# Nanobody variants against a DUF1840 domain-containing protein

The target is a DUF1840 domain-containing protein from Pseudomonadota.

Target sequence: MLYTFKSSSSADVLMLGDAAKNLIAIMGKDPTGTQGIVTVEQLPDAITRLRTAIDEDRARQAELERQRSEKDDIADREAGRTGMAAPVGLAQRAWPLLDMLETAHKDAVPVVWGV

Starting nanobody, numbered sequentially along the chain: EVQLVESGGGLVQPGGSLRLSCAASGRISSIVMMAWYRQAPGKGRELVAGIILKDTPFYADSVKGRFTISRDNAKNTLYLQMNSLRPEDTAVYYCVAFVSNLGGNPTSRKGLLAYWGQGTLVTVSS

All structures and effects described here come from computation, and none was measured in an experiment.

## CDR2 and CDR3 at the target surface

Step 1. What does p.Phe58Met do in the binder's CDR2?

Prediction: The variant is predicted to bind more weakly than the starting design. Phe58 rests against target Ile37 and Thr39, whereas the methionine variant cannot be placed reliably on the target. A flat, rigid ring may cover this patch better than a flexible chain.

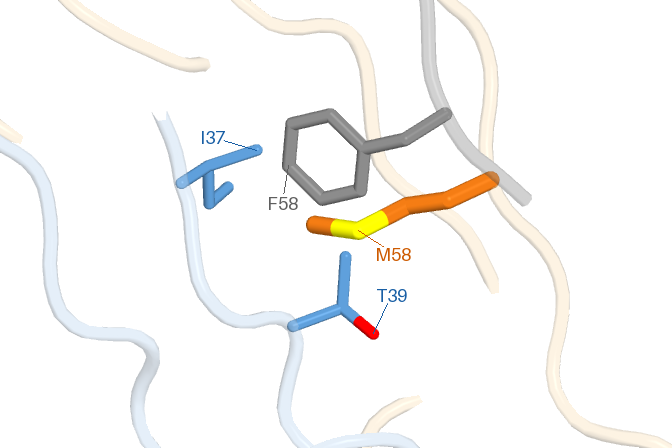
The p.Phe58Met change with target Ile37 and Thr39, showing the old side chain in gray, the new one in orange and target residues in blue. Throughout, dashed lines are the polar contacts of just the one model drawn; a bond that most other predictions lack is treated as absent in the text.

Step 2. How does p.Leu112Ile in CDR3 compare with the starting design?

Prediction: It brings a large predicted loss. Leu112 lies against target Lys6, Ser7 and Ser8, and its backbone hydrogen-bonds to that of Ser7. The isoleucine variant yields no trustworthy model of the complex. Since both residues are equally large and similarly hydrophobic, shape is the likely issue: isoleucine branches next to the backbone and might disturb that pairing.

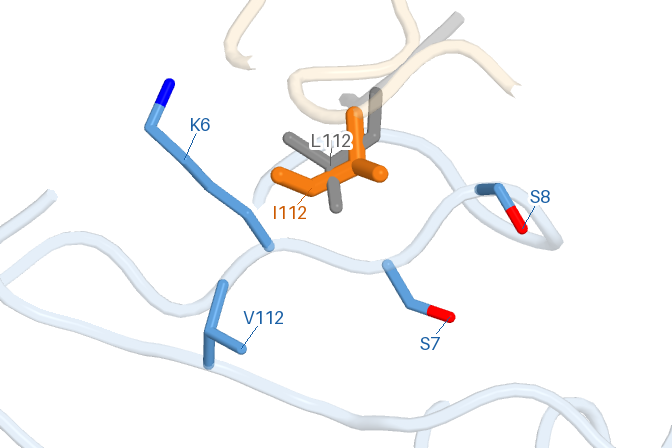
The p.Leu112Ile change beside target Lys6, Ser7, Ser8 and Val112.

Step 3. What follows from p.Ser100Arg, also in CDR3?

Prediction: Predicted affinity rises sharply, and this variant becomes the running best. Ser100 hydrogen-bonds to target Lys6, while Arg100 only grazes target Val115. Binder Leu53 also settles against Val115, but hydrogen bonds from binder Lys110 to target Ser9 and from binder Gly111 to target Lys6 disappear. Better coverage of Val115 may contribute, though the contacts do not explain so large a gain.

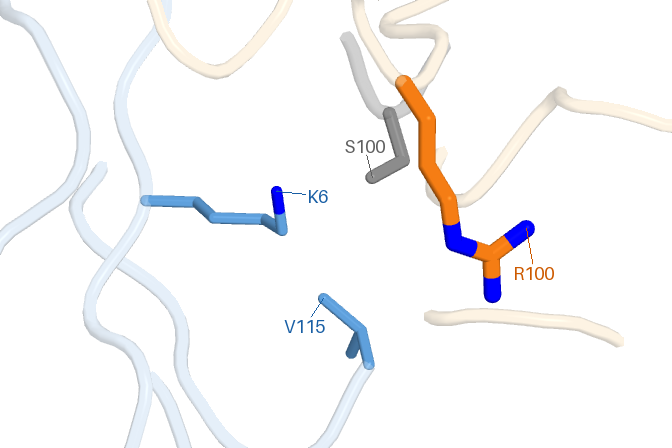
The p.Ser100Arg change with target Lys6 and Val115.

Step 4. With Arg100 carried forward, what is the effect of p.Lys110His in CDR3?

Prediction: Predicted binding is essentially unchanged, so Lys110 stays. Both side chains lie along the target loop of Ser8, Ser9 and Ser10, and histidine adds a hydrogen bond to the Ser8 backbone. That bond may be worth little because it replaces bonds to water.

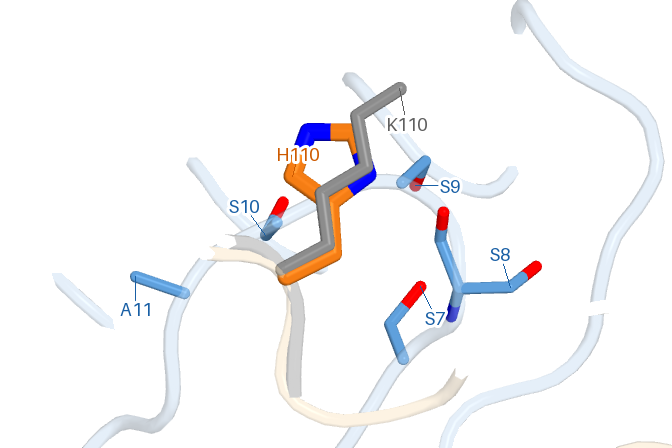
The p.Lys110His change along target Ser7 to Ala11.

Step 5. Does p.Thr56Ser in CDR2 make a difference?

Prediction: The change is computed to be about neutral and is not kept. Thr56 hydrogen-bonds to target Gln35, whereas serine makes no lasting contact. Meanwhile, binder Arg100 takes over from Leu53 against target Val115. The bond to Gln35 appears dispensable.

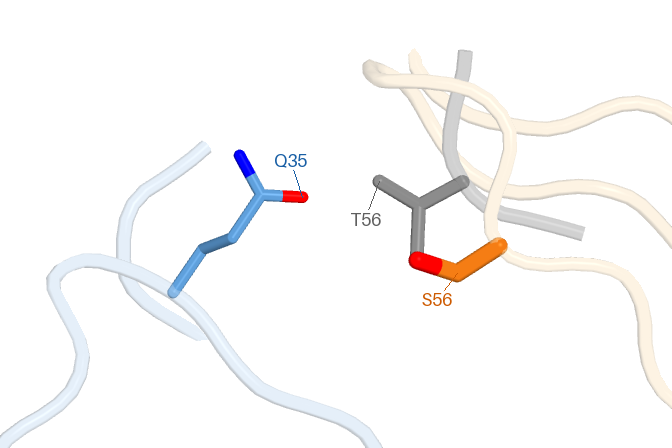
The p.Thr56Ser change next to target Gln35.

Step 6. How does the running best respond to p.Leu112Gln in CDR3?

Prediction: Predicted affinity falls steeply. Leucine fits against target Lys6 to Ser8 and pairs its backbone with Ser7, but with glutamine the binder's position becomes uncertain. A polar amide is costly to bury, which may make it a poor replacement. Together with step 2, this suggests that both shape and nonpolar character matter here.

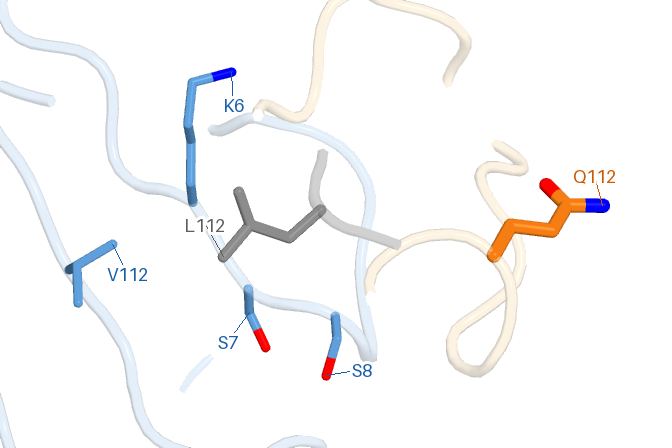
The p.Leu112Gln variant overlaid on the earlier design's pose, with target Lys6, Ser7, Ser8 and Val112.

## The patch around target Ile37 and the serine loop

Step 7. What happens with p.Ile52Phe in CDR2?

Prediction: This variant is predicted to bind more tightly and becomes the running best. Ile52 reaches only target Ile37, while phenylalanine spreads across target Gly36, Ile37, Val112 and Val115. Binder Met33 shifts from target Val112 to Ile37, and binder Leu53 eases away from Val115. The broad ring probably helps by burying more of this nonpolar surface.

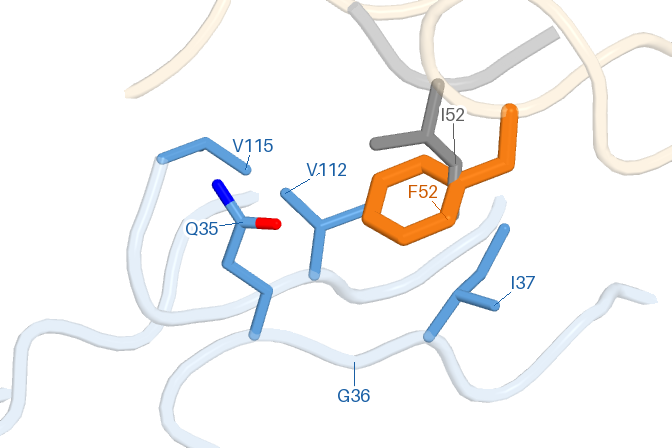
The p.Ile52Phe change among target Gln35, Gly36, Ile37, Val112 and Val115.

Step 8. What does p.Leu112Gln do in a binder carrying both Phe52 and Arg100?

Prediction: It is again computed to be strongly unfavorable. Leucine's fit along target Lys6, Ser7 and Ser8 gives way to a complex that cannot be modelled with confidence. The added packing in CDR2 does not seem to make up for disturbing this part of CDR3.

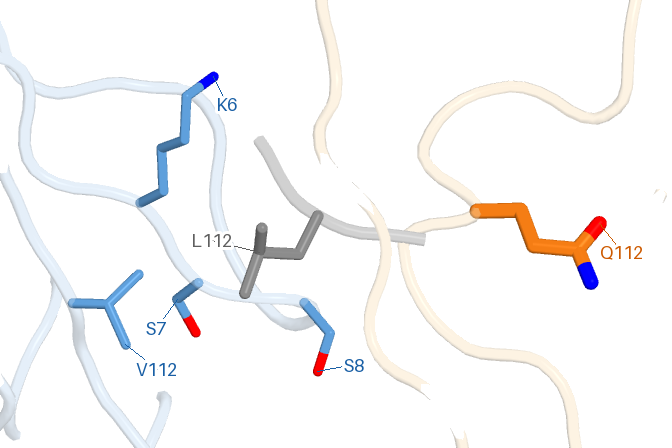
The p.Leu112Gln variant superimposed on the earlier design's pose, beside target Lys6, Ser7, Ser8 and Val112.

Step 9. Where does p.Phe52Val in CDR2 leave the design?

Prediction: Predicted binding is greatly reduced, and Phe52 stays. Valine keeps the contact with target Ile37 but gives up Gly36, Val112 and Val115, and binder Met33 moves back from target Ile37 to Val112. Valine and isoleucine are both hydrophobic, yet both trail phenylalanine, so this position seems to need a side chain big enough to span the patch.

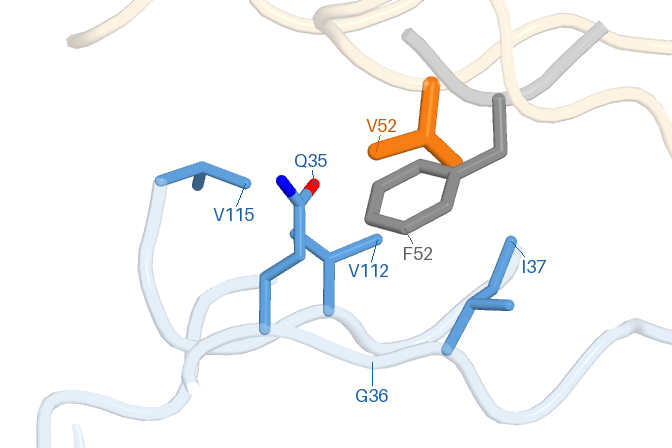
The p.Phe52Val change with target Gln35, Gly36, Ile37, Val112 and Val115.

Step 10. What is the outcome of p.Phe98Ile in CDR3?

Prediction: The result is a predicted loss. Phe98 sits against target Ser8, Val109 and Pro110, whereas isoleucine merely brushes Ser8. Binder Gly111 trades its backbone bonds with target Ser7 and Ser10 for a bond to Asp12, and binder Met33 leaves target Ile37. The ring may both fill space and hold CDR3 in register with the serine loop.

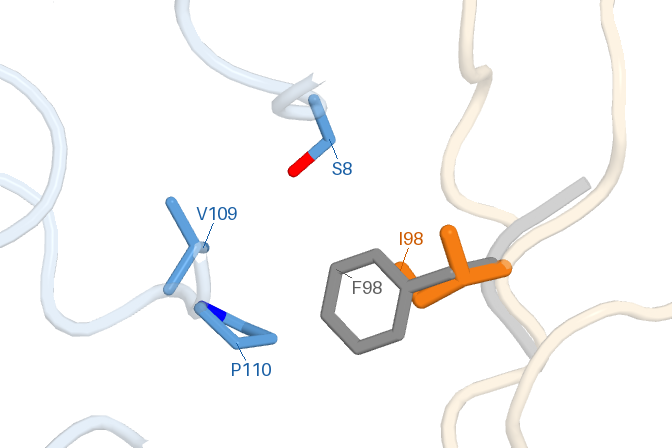
The p.Phe98Ile change near target Ser8, Val109 and Pro110.

Step 11. How does p.Tyr59Trp in CDR2 fare?

Prediction: Predicted affinity holds about level, and Tyr59 is retained. Either ring makes only glancing contact with target Glu41, although binder Met33 switches from target Ile37 to Val112 in the variant. A larger ring probably offers little where so little of the target is within reach.

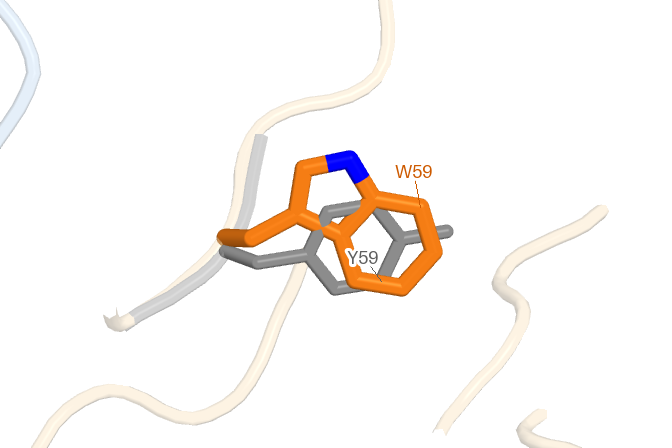
The p.Tyr59Trp change, with no target residue close enough to be drawn.

Step 12. What comes of p.Met33Ile in CDR1?

Prediction: Predicted binding is improved, and Ile33 joins Phe52 and Arg100 in the running best. Isoleucine touches target Ile37 and Pro110 just as methionine does. The difference lies elsewhere, as binder Val32 and Leu112 both gain contact with target Val112. A shorter, stiffer side chain may let these neighbors close in on the target.

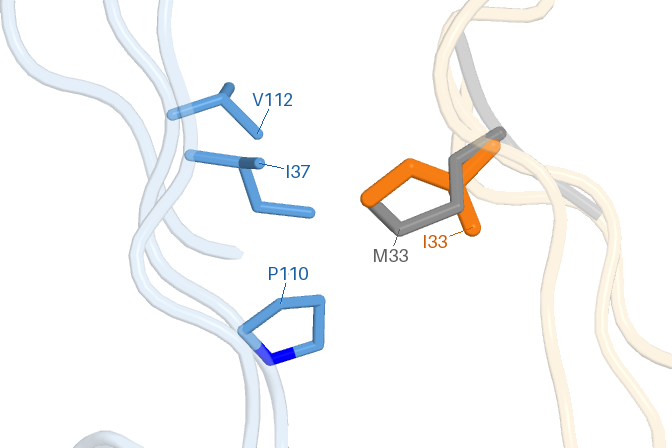
The p.Met33Ile change with target Ile37, Pro110 and Val112.

## The edges of the interface

Step 13. What does p.Asn101Gly in CDR3 do to the running best?

Prediction: There is no clear predicted gain or loss, and Asn101 remains. Asparagine only skims target Lys6, and glycine has no persistent contact. Removing the side chain apparently costs little because it hardly takes part in the interface.

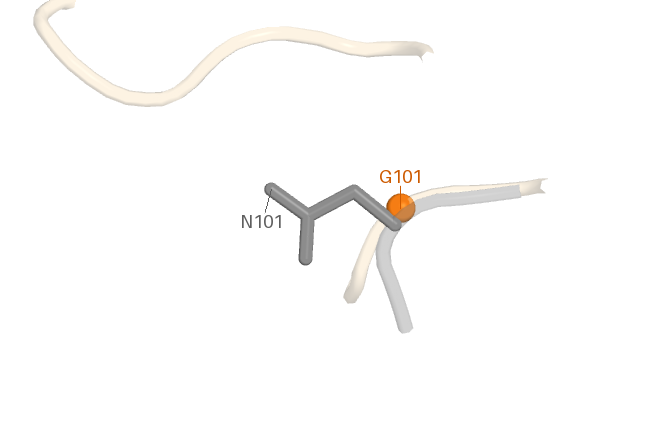
The p.Asn101Gly change, with no target residue near enough to show.

Step 14. How does p.Lys110Arg in CDR3 compare?

Prediction: The variant is predicted to bind about as tightly and is not carried forward. In the running best, Lys110 lies along target Ser8 to Ser10 and once more hydrogen-bonds to the Ser9 backbone. Arginine keeps these contacts and adds a bond to the Ser8 backbone. As with histidine, the added bond brings no evident benefit, so covering the loop may be what counts.

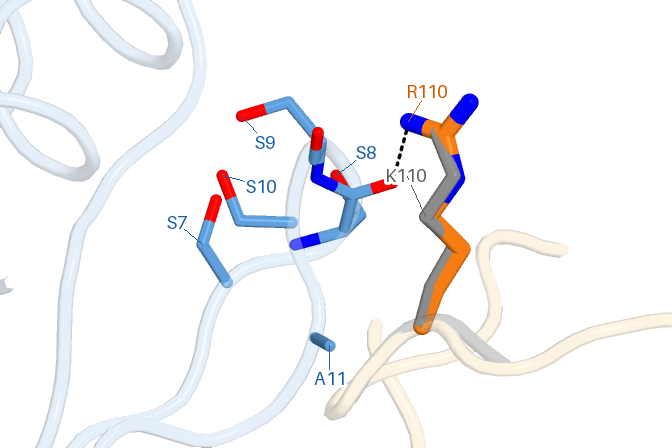
The p.Lys110Arg change along target Ser7 to Ala11.

Step 15. What is the effect of p.Leu53Asn in CDR2?

Prediction: Predicted binding stays much the same, so Leu53 is kept. Leucine lightly touches target Gln35 and Val115, while asparagine hydrogen-bonds to Gln35. This mirrors step 5, since neither losing nor gaining a bond to that glutamine appreciably shifts the prediction.

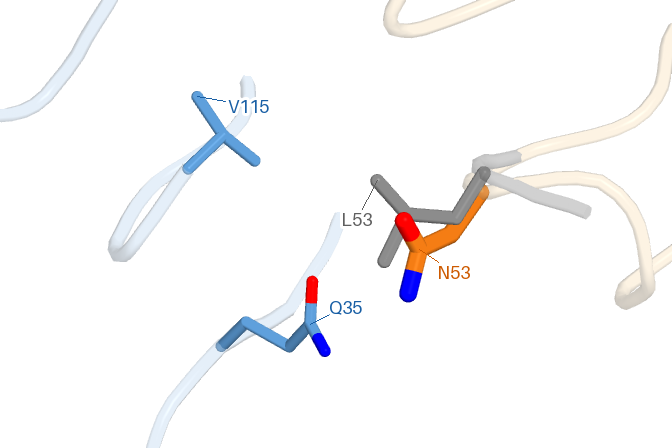
The p.Leu53Asn change beside target Gln35 and Val115.

Step 16. What about p.Leu53Gly at the same position?

Prediction: This change is also computed to be roughly neutral, and the running best stands. Glycine gives up leucine's faint contacts with target Gln35 and Val115, while binder Phe52 comes to rest against Gln35. With leucine, asparagine and glycine performing alike, this side chain seems to contribute little.

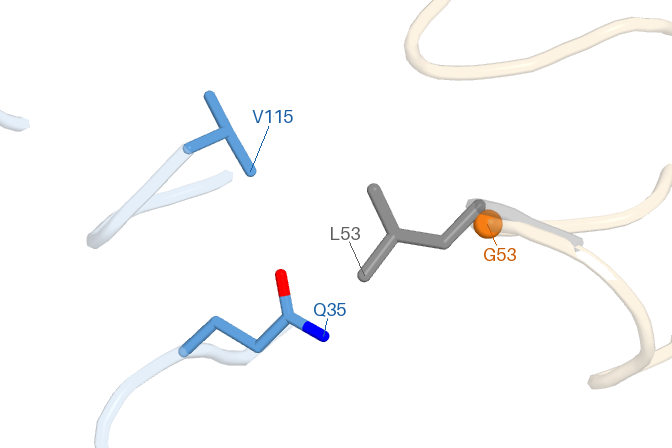
The p.Leu53Gly change beside target Gln35 and Val115.

## The interface as a whole

The best design of the series carries p.Met33Ile+p.Ile52Phe+p.Ser100Arg and is predicted to bind far more tightly than the starting nanobody, with a confidently modelled interface.

Final sequence: EVQLVESGGGLVQPGGSLRLSCAASGRISSIVIMAWYRQAPGKGRELVAGIFLKDTPFYADSVKGRFTISRDNAKNTLYLQMNSLRPEDTAVYYCVAFVRNLGGNPTSRKGLLAYWGQGTLVTVSS

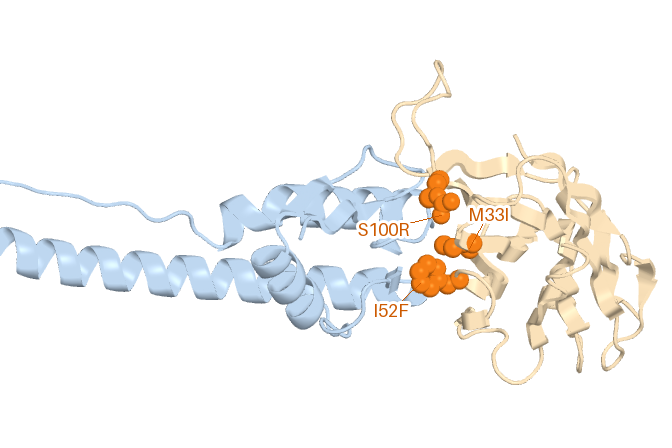
The whole final complex, with the target in pale blue, the binder in pale orange and the side chains that differ from the start as orange spheres.

The predictions favor a binder that covers the target's nonpolar surface at Ile37, Pro110, Val112 and Val115. That means a broad aromatic ring at binder position 52, a compact isoleucine at 33, and phenylalanine at 58 over target Ile37 and Thr39. Arginine, which lies against target Val115 in the final model, is strongly preferred to serine at 100, although the reason is unclear.

Along target Lys6 to Ser10, the predictions favor leucine at binder position 112 and phenylalanine at 98, with the backbones of binder Gly111 and Leu112 hydrogen-bonded to the target's backbone. Lysine, arginine and histidine all serve at 110. In the framework, binder Tyr37 bonds to the backbone of target Ala108, binder Leu47 meets target Val40, and binder Asp61 sits near the like-charged target Glu41, but no step tests these positions.

The changes to avoid are small aliphatic side chains at binder position 52, isoleucine at 98, methionine at 58, and either isoleucine or glutamine at 112. The changes tried at 53, 56, 59 and 101 make little predicted difference, as do added side-chain hydrogen bonds to target Gln35 or Ser8. Overall, the predictions favor well-fitted nonpolar side chains and intact backbone pairing with the serine loop.